Q: A glutamate on a helix of the target, a UrcA family protein from Gammaproteobacteria, sits where two loops of a nanobody binder meet.

The target sequence is MNKVVLLVASAVLSTSVMAESNLITPADISQEAQTDMYSAITDYNKCMMQNRLEYHQKGAQVANVADKTLQACEPHLDTLDEVLAANNVDDGLRQNMVKKMRSRAATKLMSAVMQSMAGQAAAAANAQVAQ

The starting binder is EVQLVESGGGLVQPGGSLRLSCTASGMSFYGSTMGWYRQAPGNQRELAATITYRGSTNYADSVKGRFTISRDKNTVYLQMNSLKPEDTAVYYCHLSKPINKYGADDYWGQGTQVTVSS

Structure prediction before any mutation:
């Protein structure tokens, strides 16, 4: 039976990077720092929701709502980056986390806007039928 | 509740020095800009110095080279050297925390009196 374990053992030979196994991750920082990290994430998510509603009510197109909301809420990702950097989280892990959060937020934001527009179209169709 | 507690004000002779401190509590201090504003009798409140969490500083022209702002997490310090009578004012600690790119929540301390007089 050919074991994938062989391949993992090869990756473990990156043990030359005992220093790599010593990377500080977001999970390794103090509980106080993790609280600050989650606070920044919470603020980012709140900002995204509030700004999406504001721009959508102004009649902006879906792509513009997403882009403007992402731009408006970047200060909270900057705060997250500051928490991680101040607590010596590995630069690569830190940068990747911020990029992934932005990308996931963009996907969720686009989906929420599209659902809102679909609901408005359905409401308009129902009102037309009722006349 | 967010609180800003100031200390270090007082009476000093011209050419003297004072060190103000302000500690913020009740919120995360990351992403915030902290600083000192001052108000002399009969004047509007004006910026003296600010410092971002990343350490970027900004000074009013009237205090450059004499005042040094520094920050340790949720505590901000203002080292005031070569004090002049025109530095006499109530000094207010200020914290600004972004709501988004366009707006911020502002928090103020109660103020501490600095008097420079012979």
């Amino acid at each position: 039976m050919n074991k994938v374990v062989l391949l993992v053992a090869s990756a473990v030979l990156s043990t030359s990077v005992m220093a790599e196994s010593n990377l500080i991750t977001p999970a390794d920082i103090s509980q106080e720092a993790q609280t600050d990290m989650y606070s920044a994430i919470t603020d980012y998510n709140k900002c995204m929701m509030q700004n999406r509603l504001e721009y959508h009510q102004k009649g902006a197109q879906v792509a513009n709502v997403a882009d403007k909301t992402l731009q408006a809420c970047e200060p909270h990702l900057d705060t997250l980056d500051e928490v991680l950097a101040a607590n010596n989280v590995d630069d690569g892990l830190r940068q990747n986390m911020v990029k992934k959060m932005r990308s996931r937020a963009a996907t969720k934001l686009m989906s929420a806007v599209m659902q809102s527009m679909a609901g408005q179209a359905a409401a308009a169709a129902n009102a037309q039928v009722a006349q | 509740e967010v609180q800003l507690v100031e200390s270090g004000g007082g009476l000093v002779q011209p050419g003297g020095s004072l060190r103000l401190s302000c500690t913020a509590s009740g919120m995360s201090f990351y992403g915030s800009t902290m600083g000192w504003y001052r108000q002399a009798p009969g004047n509007q409140r004006e910026l003296a110095a600010t410092i971002t969490y990343r350490g970027s500083t900004n000074y009013a022209d009237s205090v450059k080279g004499r005042f040094t702002i520094s920050r340790d997490k949720n505590t901000v310090y203002l080292q005031m050297n070569s004090l002049k009578p025109e530095d006499t004012a109530v000094y207010y600690c200020h914290l600004s925390k972004p709501i988004n790119k366009y707006g911020a929540d502002d928090y103020w301390g109660q103020g501490t009196q600095v008097t420079v007089s012979s």

What surrounds that glutamate?

A: It is target Glu82, numbering each chain sequentially rather than by an antibody scheme. The binder meets it with Tyr30 and Gly31 from its first binding loop, CDR1, and Tyr53 and Arg54 from CDR2. CDR3 lies along target Ala72, Pro75 and His76. Every structure and binding effect here is computed, not measured.

Q: Does swapping binder glycine 31 to lysine leave binding intact?

A: No, predicted binding is severely impaired. The glycine backbone hydrogen-bonds to target Glu82, whereas the mutant cannot be reliably placed on the target. Lysine's charge might suit this acidic patch, but there is probably too little room for it.

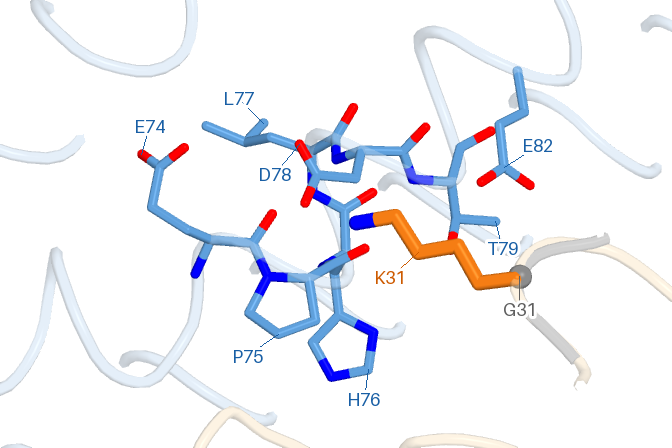
Glycine 31 to lysine is overlaid on the earlier pose near target Asp78, Thr79 and Glu82, with the old side chain gray, the new one orange and target residues blue. Throughout, dashed lines are the polar contacts of just the one model drawn; the text goes by what most predictions agree on, which may be fewer bonds.

Q: Is arginine 54 to lysine, with asparagine 100 to aspartate, worth making?

A: Not for binding; little change is expected, and the parent sequence stays. Binder Lys54 still rests against target Glu82 but lacks arginine's salt bridges to Asp81 and Glu82. In CDR3, Asn100 only grazes the target, while Asp100 hydrogen-bonds to target Asn51 and touches Ala72. Binder Tyr30 and Gly31 lose their hydrogen bonds, so gains and losses may cancel.

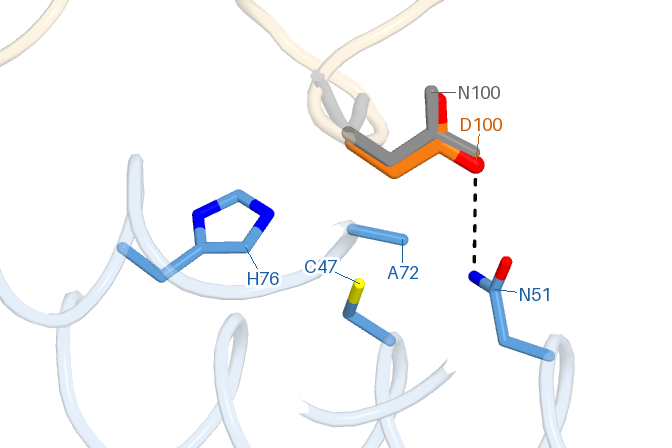
Asparagine 100 to aspartate is shown beside target Cys47, Asn51, Ala72 and His76.

Q: What is the net effect of serine 56 to aspartate plus glycine 103 to aspartate?

A: A net gain in predicted binding, so this mutant becomes the parent sequence. Neither position, in CDR2 and CDR3 respectively, has a lasting target contact before or after. The contacts do not explain the gain, and neither swap can be credited alone.

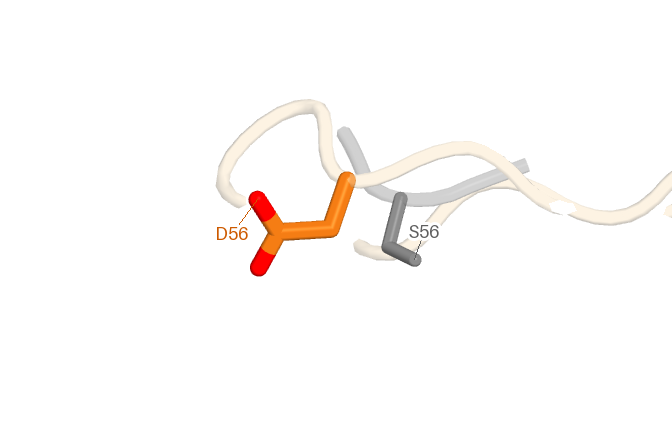
Serine 56 to aspartate is shown with no target residue near enough to draw.

Q: With glycine 31 to serine, does the binder hold on as well as before?

A: No, it is predicted to hold far less well. The parent's backbone bond to target Glu82 gives way to an uncertain binding arrangement. Even a small side chain may crowd this spot, or the loop may need a bend that glycine adopts most easily.

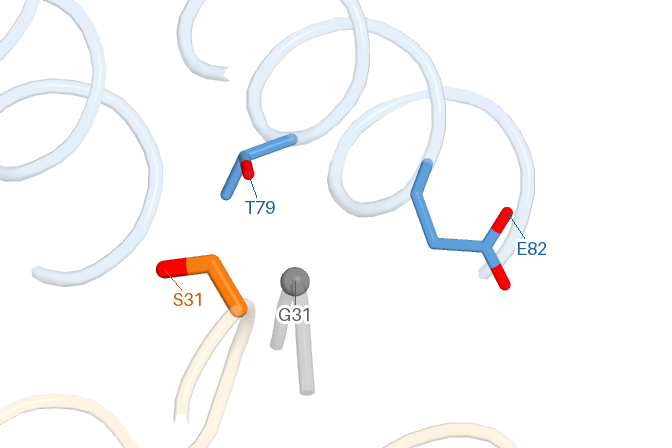
Glycine 31 to serine appears beside target Thr79 and Glu82.

Q: Does serine 28 to leucine make a better binder than the parent sequence?

A: No, a much poorer one by prediction. In this parent, CDR1's Ser28 only brushes target Asp36, while leucine presses against it. A greasy group may shield that carboxylate from water without offering a hydrogen bond in return.

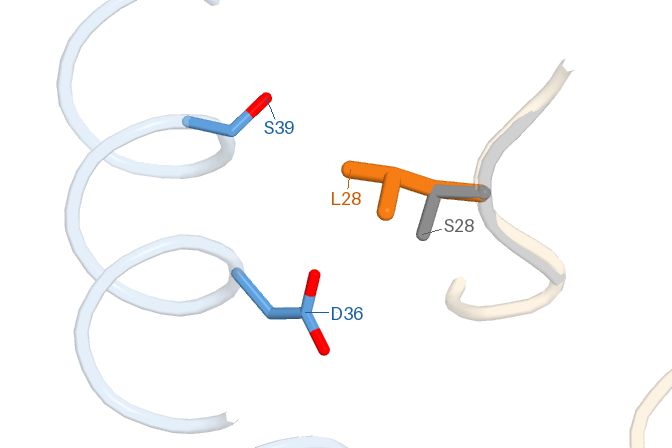
Serine 28 to leucine is shown with target Asp36 and Ser39.

Q: Does binding survive tyrosine 30 to leucine together with tyrosine 102 to leucine?

A: It is predicted to suffer badly, and no dependable complex emerges. Binder Tyr30 lies against target Asp36, Glu82, Val83 and Ala86 and hydrogen-bonds to Asn87, while CDR3's Tyr102 covers target Ala72. Leucine lacks both ring and hydroxyl, though the two swaps' effects cannot be separated here.

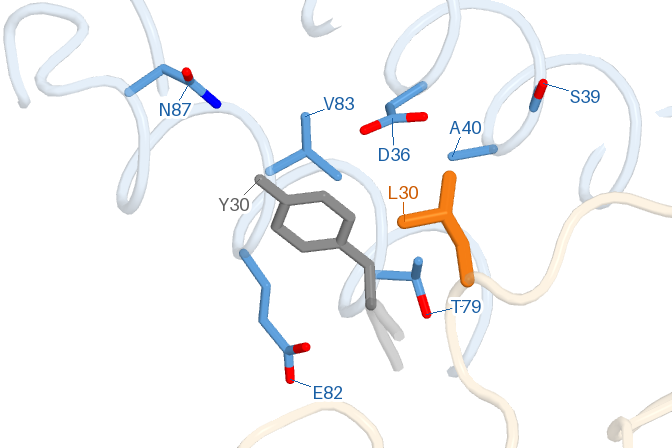
Tyrosine 30 to leucine is shown among target Asp36, Glu82, Val83 and Asn87.

Q: Would serine 28 to aspartate, with asparagine 100 to aspartate, be worthwhile?

A: Probably not; binding is predicted to fall steeply. Both original residues touch the target only lightly, yet the mutant has no convincing placement. One possible cause is repulsion between binder Asp28 and target Asp36.

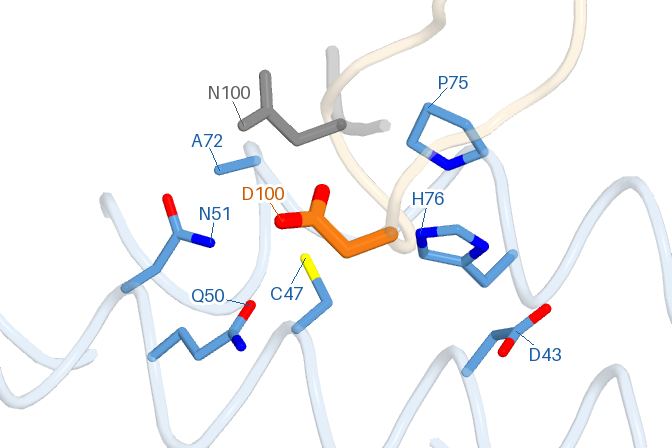
Asparagine 100 to aspartate is overlaid on the earlier pose near target Cys47, Asn51, Ala72 and His76.

Q: What does arginine 54 to threonine do to binding overall?

A: It brings a large predicted loss. Binder Arg54 forms salt bridges with target Asp81 and Glu82 and hydrogen-bonds to the Asp78 backbone; with threonine, the binder's position becomes uncertain. Since the earlier lysine mutant holds its ground, length and positive charge may matter more than those exact bonds.

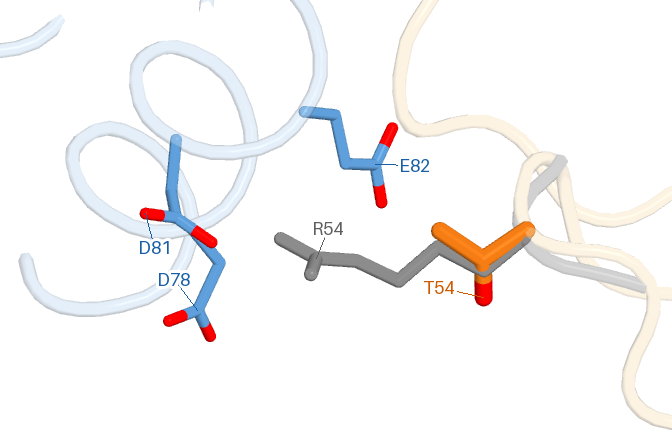
Arginine 54 to threonine is overlaid on the earlier pose beside target Asp78, Asp81 and Glu82.

Q: Does the binder keep its grip with tyrosine 30 to leucine and arginine 54 to tyrosine?

A: No, its modelled grip is weaker. Leu30 touches target Asp36, Ala40, Thr79 and Val83 but makes no bond to Asn87. Tyr54 lies on target Glu82, Val83 and Ala86 without arginine's salt bridges. Elsewhere, binder Lys73 and Lys97 pair with target Glu32 and Asp43, while binder Gly31, Tyr53 and Pro98 lose contacts, suggesting a shifted, less favorable fit.

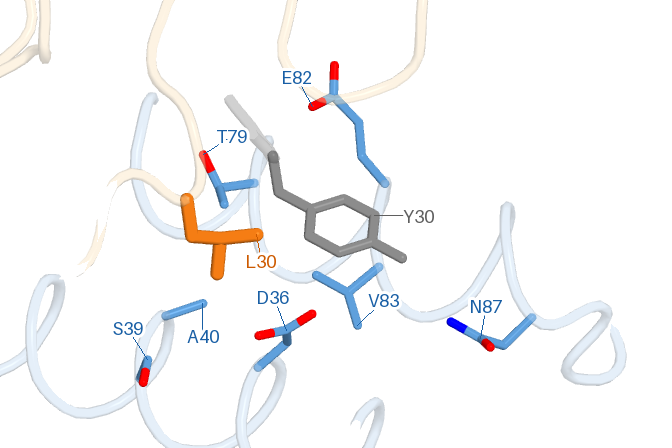
Tyrosine 30 to leucine appears with target Asp36, Ala40, Thr79, Val83 and Asn87.

Q: Is the mutant with tyrosine 30 to glycine and tyrosine 53 to arginine a better binder?

A: No, it is predicted to be far poorer, with no trustworthy bound arrangement. Glycine removes the side chain that reaches target Val83 and Asn87, and arginine replaces a ring resting on target Glu82 and Ala86. Either swap could be responsible.

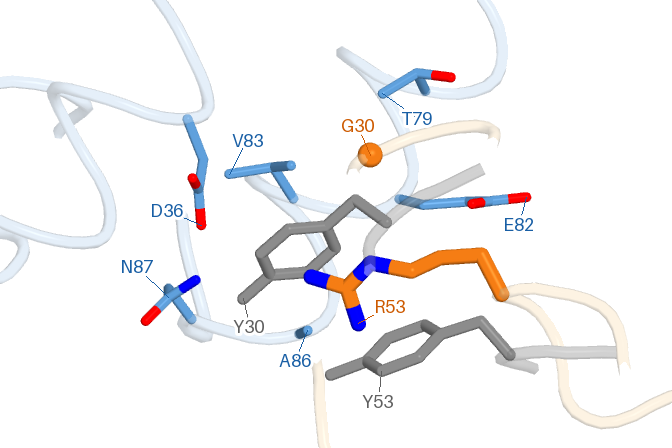
Tyrosine 30 to glycine and tyrosine 53 to arginine are shown with target Glu82, Val83, Ala86 and Asn87.

Q: Does glycine 31 to leucine preserve binding?

A: No, computed binding drops sharply. Glycine brings the binder backbone within bonding distance of target Glu82, but the leucine mutant finds no clear fit. Charged, small polar and hydrophobic replacements all fare similarly, which points to space or backbone shape.

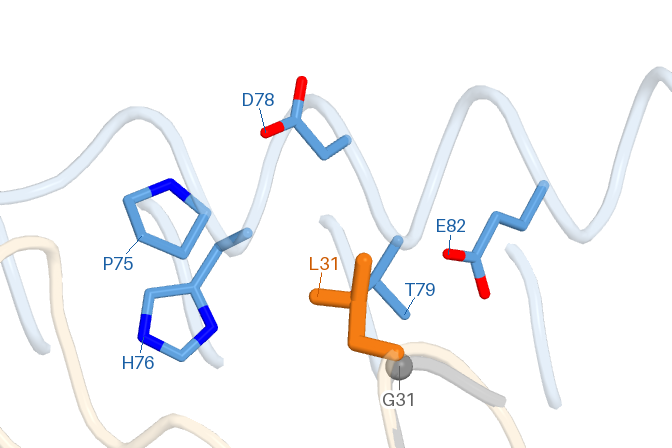
Glycine 31 to leucine is overlaid on the earlier pose near target Pro75, Thr79 and Glu82.

Q: How about asparagine 100 to histidine, is that worth it?

A: Probably not; binding is expected to fall. The histidine settles against target Ala72, which asparagine only skims, but binder Tyr102 loses its own contact there. The new ring may displace a more useful neighbor.

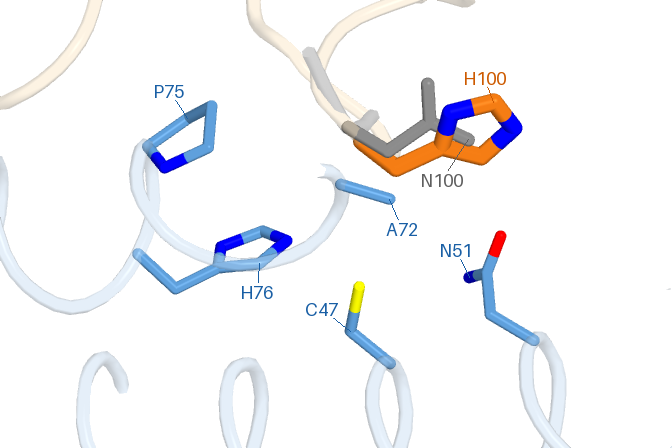
Asparagine 100 to histidine is shown near target Asn51, Ala72, Pro75 and His76.

Q: What is the net result of glycine 31 to glutamate with tyrosine 102 to leucine?

A: A heavy loss in predicted binding. The parent's contacts here, with target Glu82 and Ala72 respectively, give way to an unresolved interface. Glutamate would add bulk and negative charge beside target Glu82, though the leucine may also contribute.

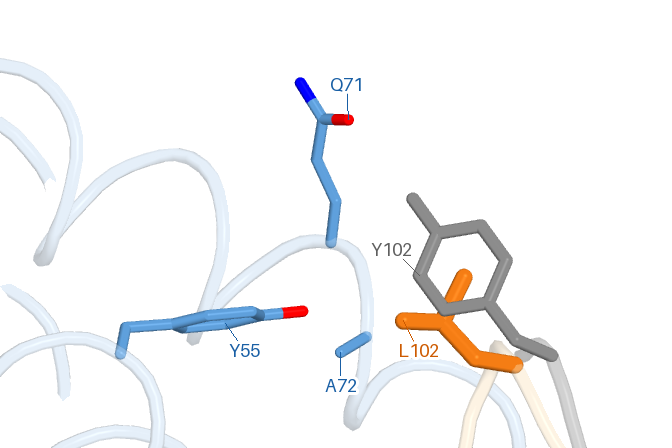
Tyrosine 102 to leucine is overlaid on the earlier pose beside target Tyr55, Gln71 and Ala72.

Q: With proline 98 to glutamate and isoleucine 99 to leucine, does the binder hold on equally well?

A: No, its computed hold is much weaker. These CDR3 positions keep their packing against target Pro75 and backbone bond to His76, respectively. Further away, binder Tyr30 gains contact with target Thr79 and binder Tyr53 bonds to target Glu82, but binder Tyr30, Gly31 and Arg54 lose hydrogen bonds to target Asn87, Glu82 and Asp78. Altering CDR3 may disturb how the other loops sit.

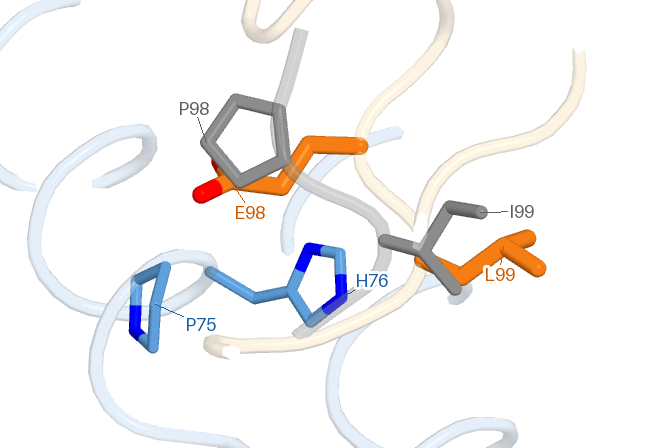
Proline 98 to glutamate and isoleucine 99 to leucine appear beside target Pro75 and His76.

Q: Does asparagine 100 to aspartate alone beat the parent sequence?

A: No, their predicted binding is on par, and the swap is not kept. A glancing touch becomes packing against target Ala72, without evident benefit. This suggests that the earlier mutant combining it with binder Asp28 suffers mainly from the swap at 28.

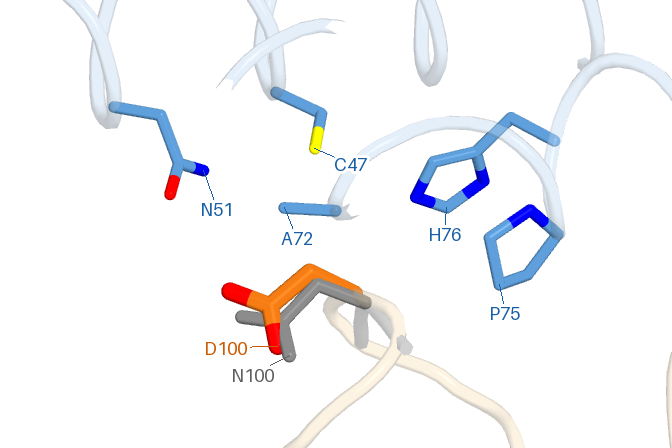
Asparagine 100 to aspartate is shown among target Cys47, Asn51, Ala72, Pro75 and His76.

Q: Do isoleucine 99 to proline and asparagine 100 to arginine leave binding intact?

A: No, they greatly impair predicted binding and leave the placement unclear. Binder Ile99 bonds through its backbone to target His76. Proline restricts the backbone and lacks an amide hydrogen, while arginine adds bulk where asparagine scarcely makes contact; either could upset the loop.

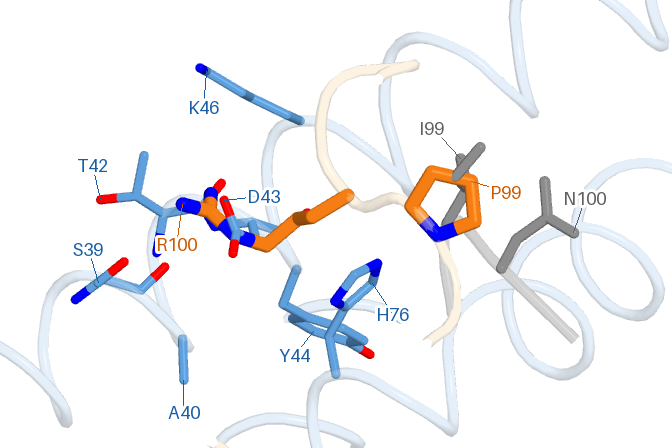
Isoleucine 99 to proline and asparagine 100 to arginine are overlaid on the earlier pose near target Asp43, Tyr44, Lys46 and His76.

Q: Is serine 28 to arginine plus glycine 31 to aspartate worth considering?

A: Probably not; a large fall in binding is predicted, with no well-defined complex. Arginine could in principle turn serine's faint contact with target Asp36 into a salt bridge. However, aspartate replaces the glycine bonded to target Glu82, and the other swaps at 31 suggest that could be enough to cause the loss.

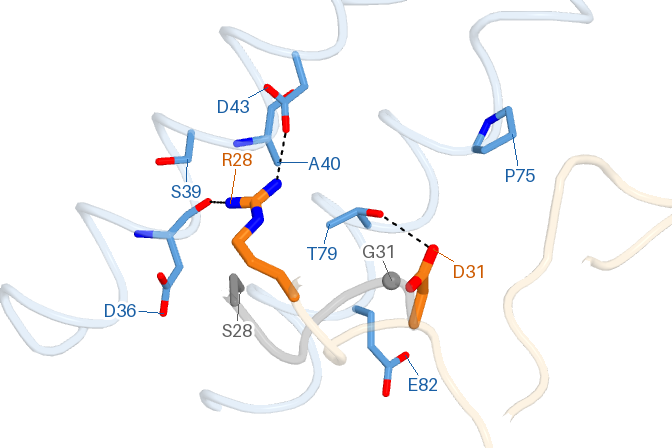
Serine 28 to arginine and glycine 31 to aspartate are shown with target Asp36, Asp43, Thr79 and Glu82.

Q: What is the net effect of tyrosine 53 to leucine?

A: A gain in predicted binding, and this mutant becomes the parent sequence. In CDR2, tyrosine touches target Glu82 and Ala86, whereas leucine keeps only Glu82. The smaller side chain may fit more comfortably, but the contacts alone do not explain the improvement.

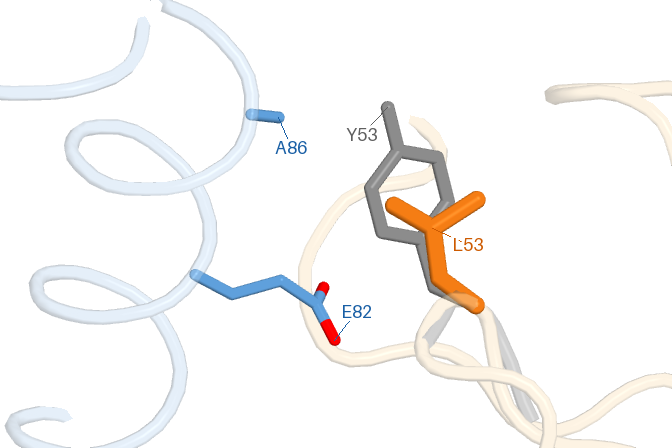
Tyrosine 53 to leucine appears beside target Glu82 and Ala86.

Q: Which design comes out best overall?

A: The one carrying tyrosine 53 to leucine, serine 56 to aspartate and glycine 103 to aspartate. It is predicted to bind far better than the starting binder, with moderate confidence in its modelled interface.

Its sequence is EVQLVESGGGLVQPGGSLRLSCTASGMSFYGSTMGWYRQAPGNQRELAATITLRGDTNYADSVKGRFTISRDKNTVYLQMNSLKPEDTAVYYCHLSKPINKYDADDYWGQGTQVTVSS

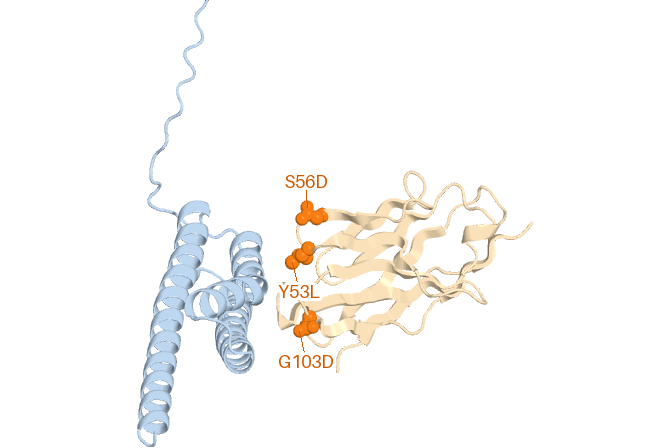
The final complex shows the target in pale blue and the binder in pale orange, with the changed side chains Leu53, Asp56 and Asp103 as orange spheres.

Q: So what does this target want from a binder?

A: The predictions favor a close fit around target Glu82. That means glycine at binder position 31 and a long, positive side chain at 54, where arginine reaches target Asp78, Asp81 and Glu82 despite the nearby like charge of target Arg94. Leucine is preferred to tyrosine at 53. Binder Tyr30 seems worth keeping for its broad packing and bond to target Asn87, although no swap tests it alone. Small, polar Ser28 hydrogen-bonds to target Asp36 in the final design.

In CDR3, Pro98, Ile99, Lys101 and Tyr102 carry the contact with target Ala72, Pro75 and His76 through packing and backbone bonds. Binder position 100 accepts asparagine or aspartate, and the aspartates at 56 and 103 are favored as a pair. The predictions argue against any side chain at 31, leucine or probably aspartate at 28, bulky residues at 100, disturbing 98 and 99 together, and removing the positive charge at 54.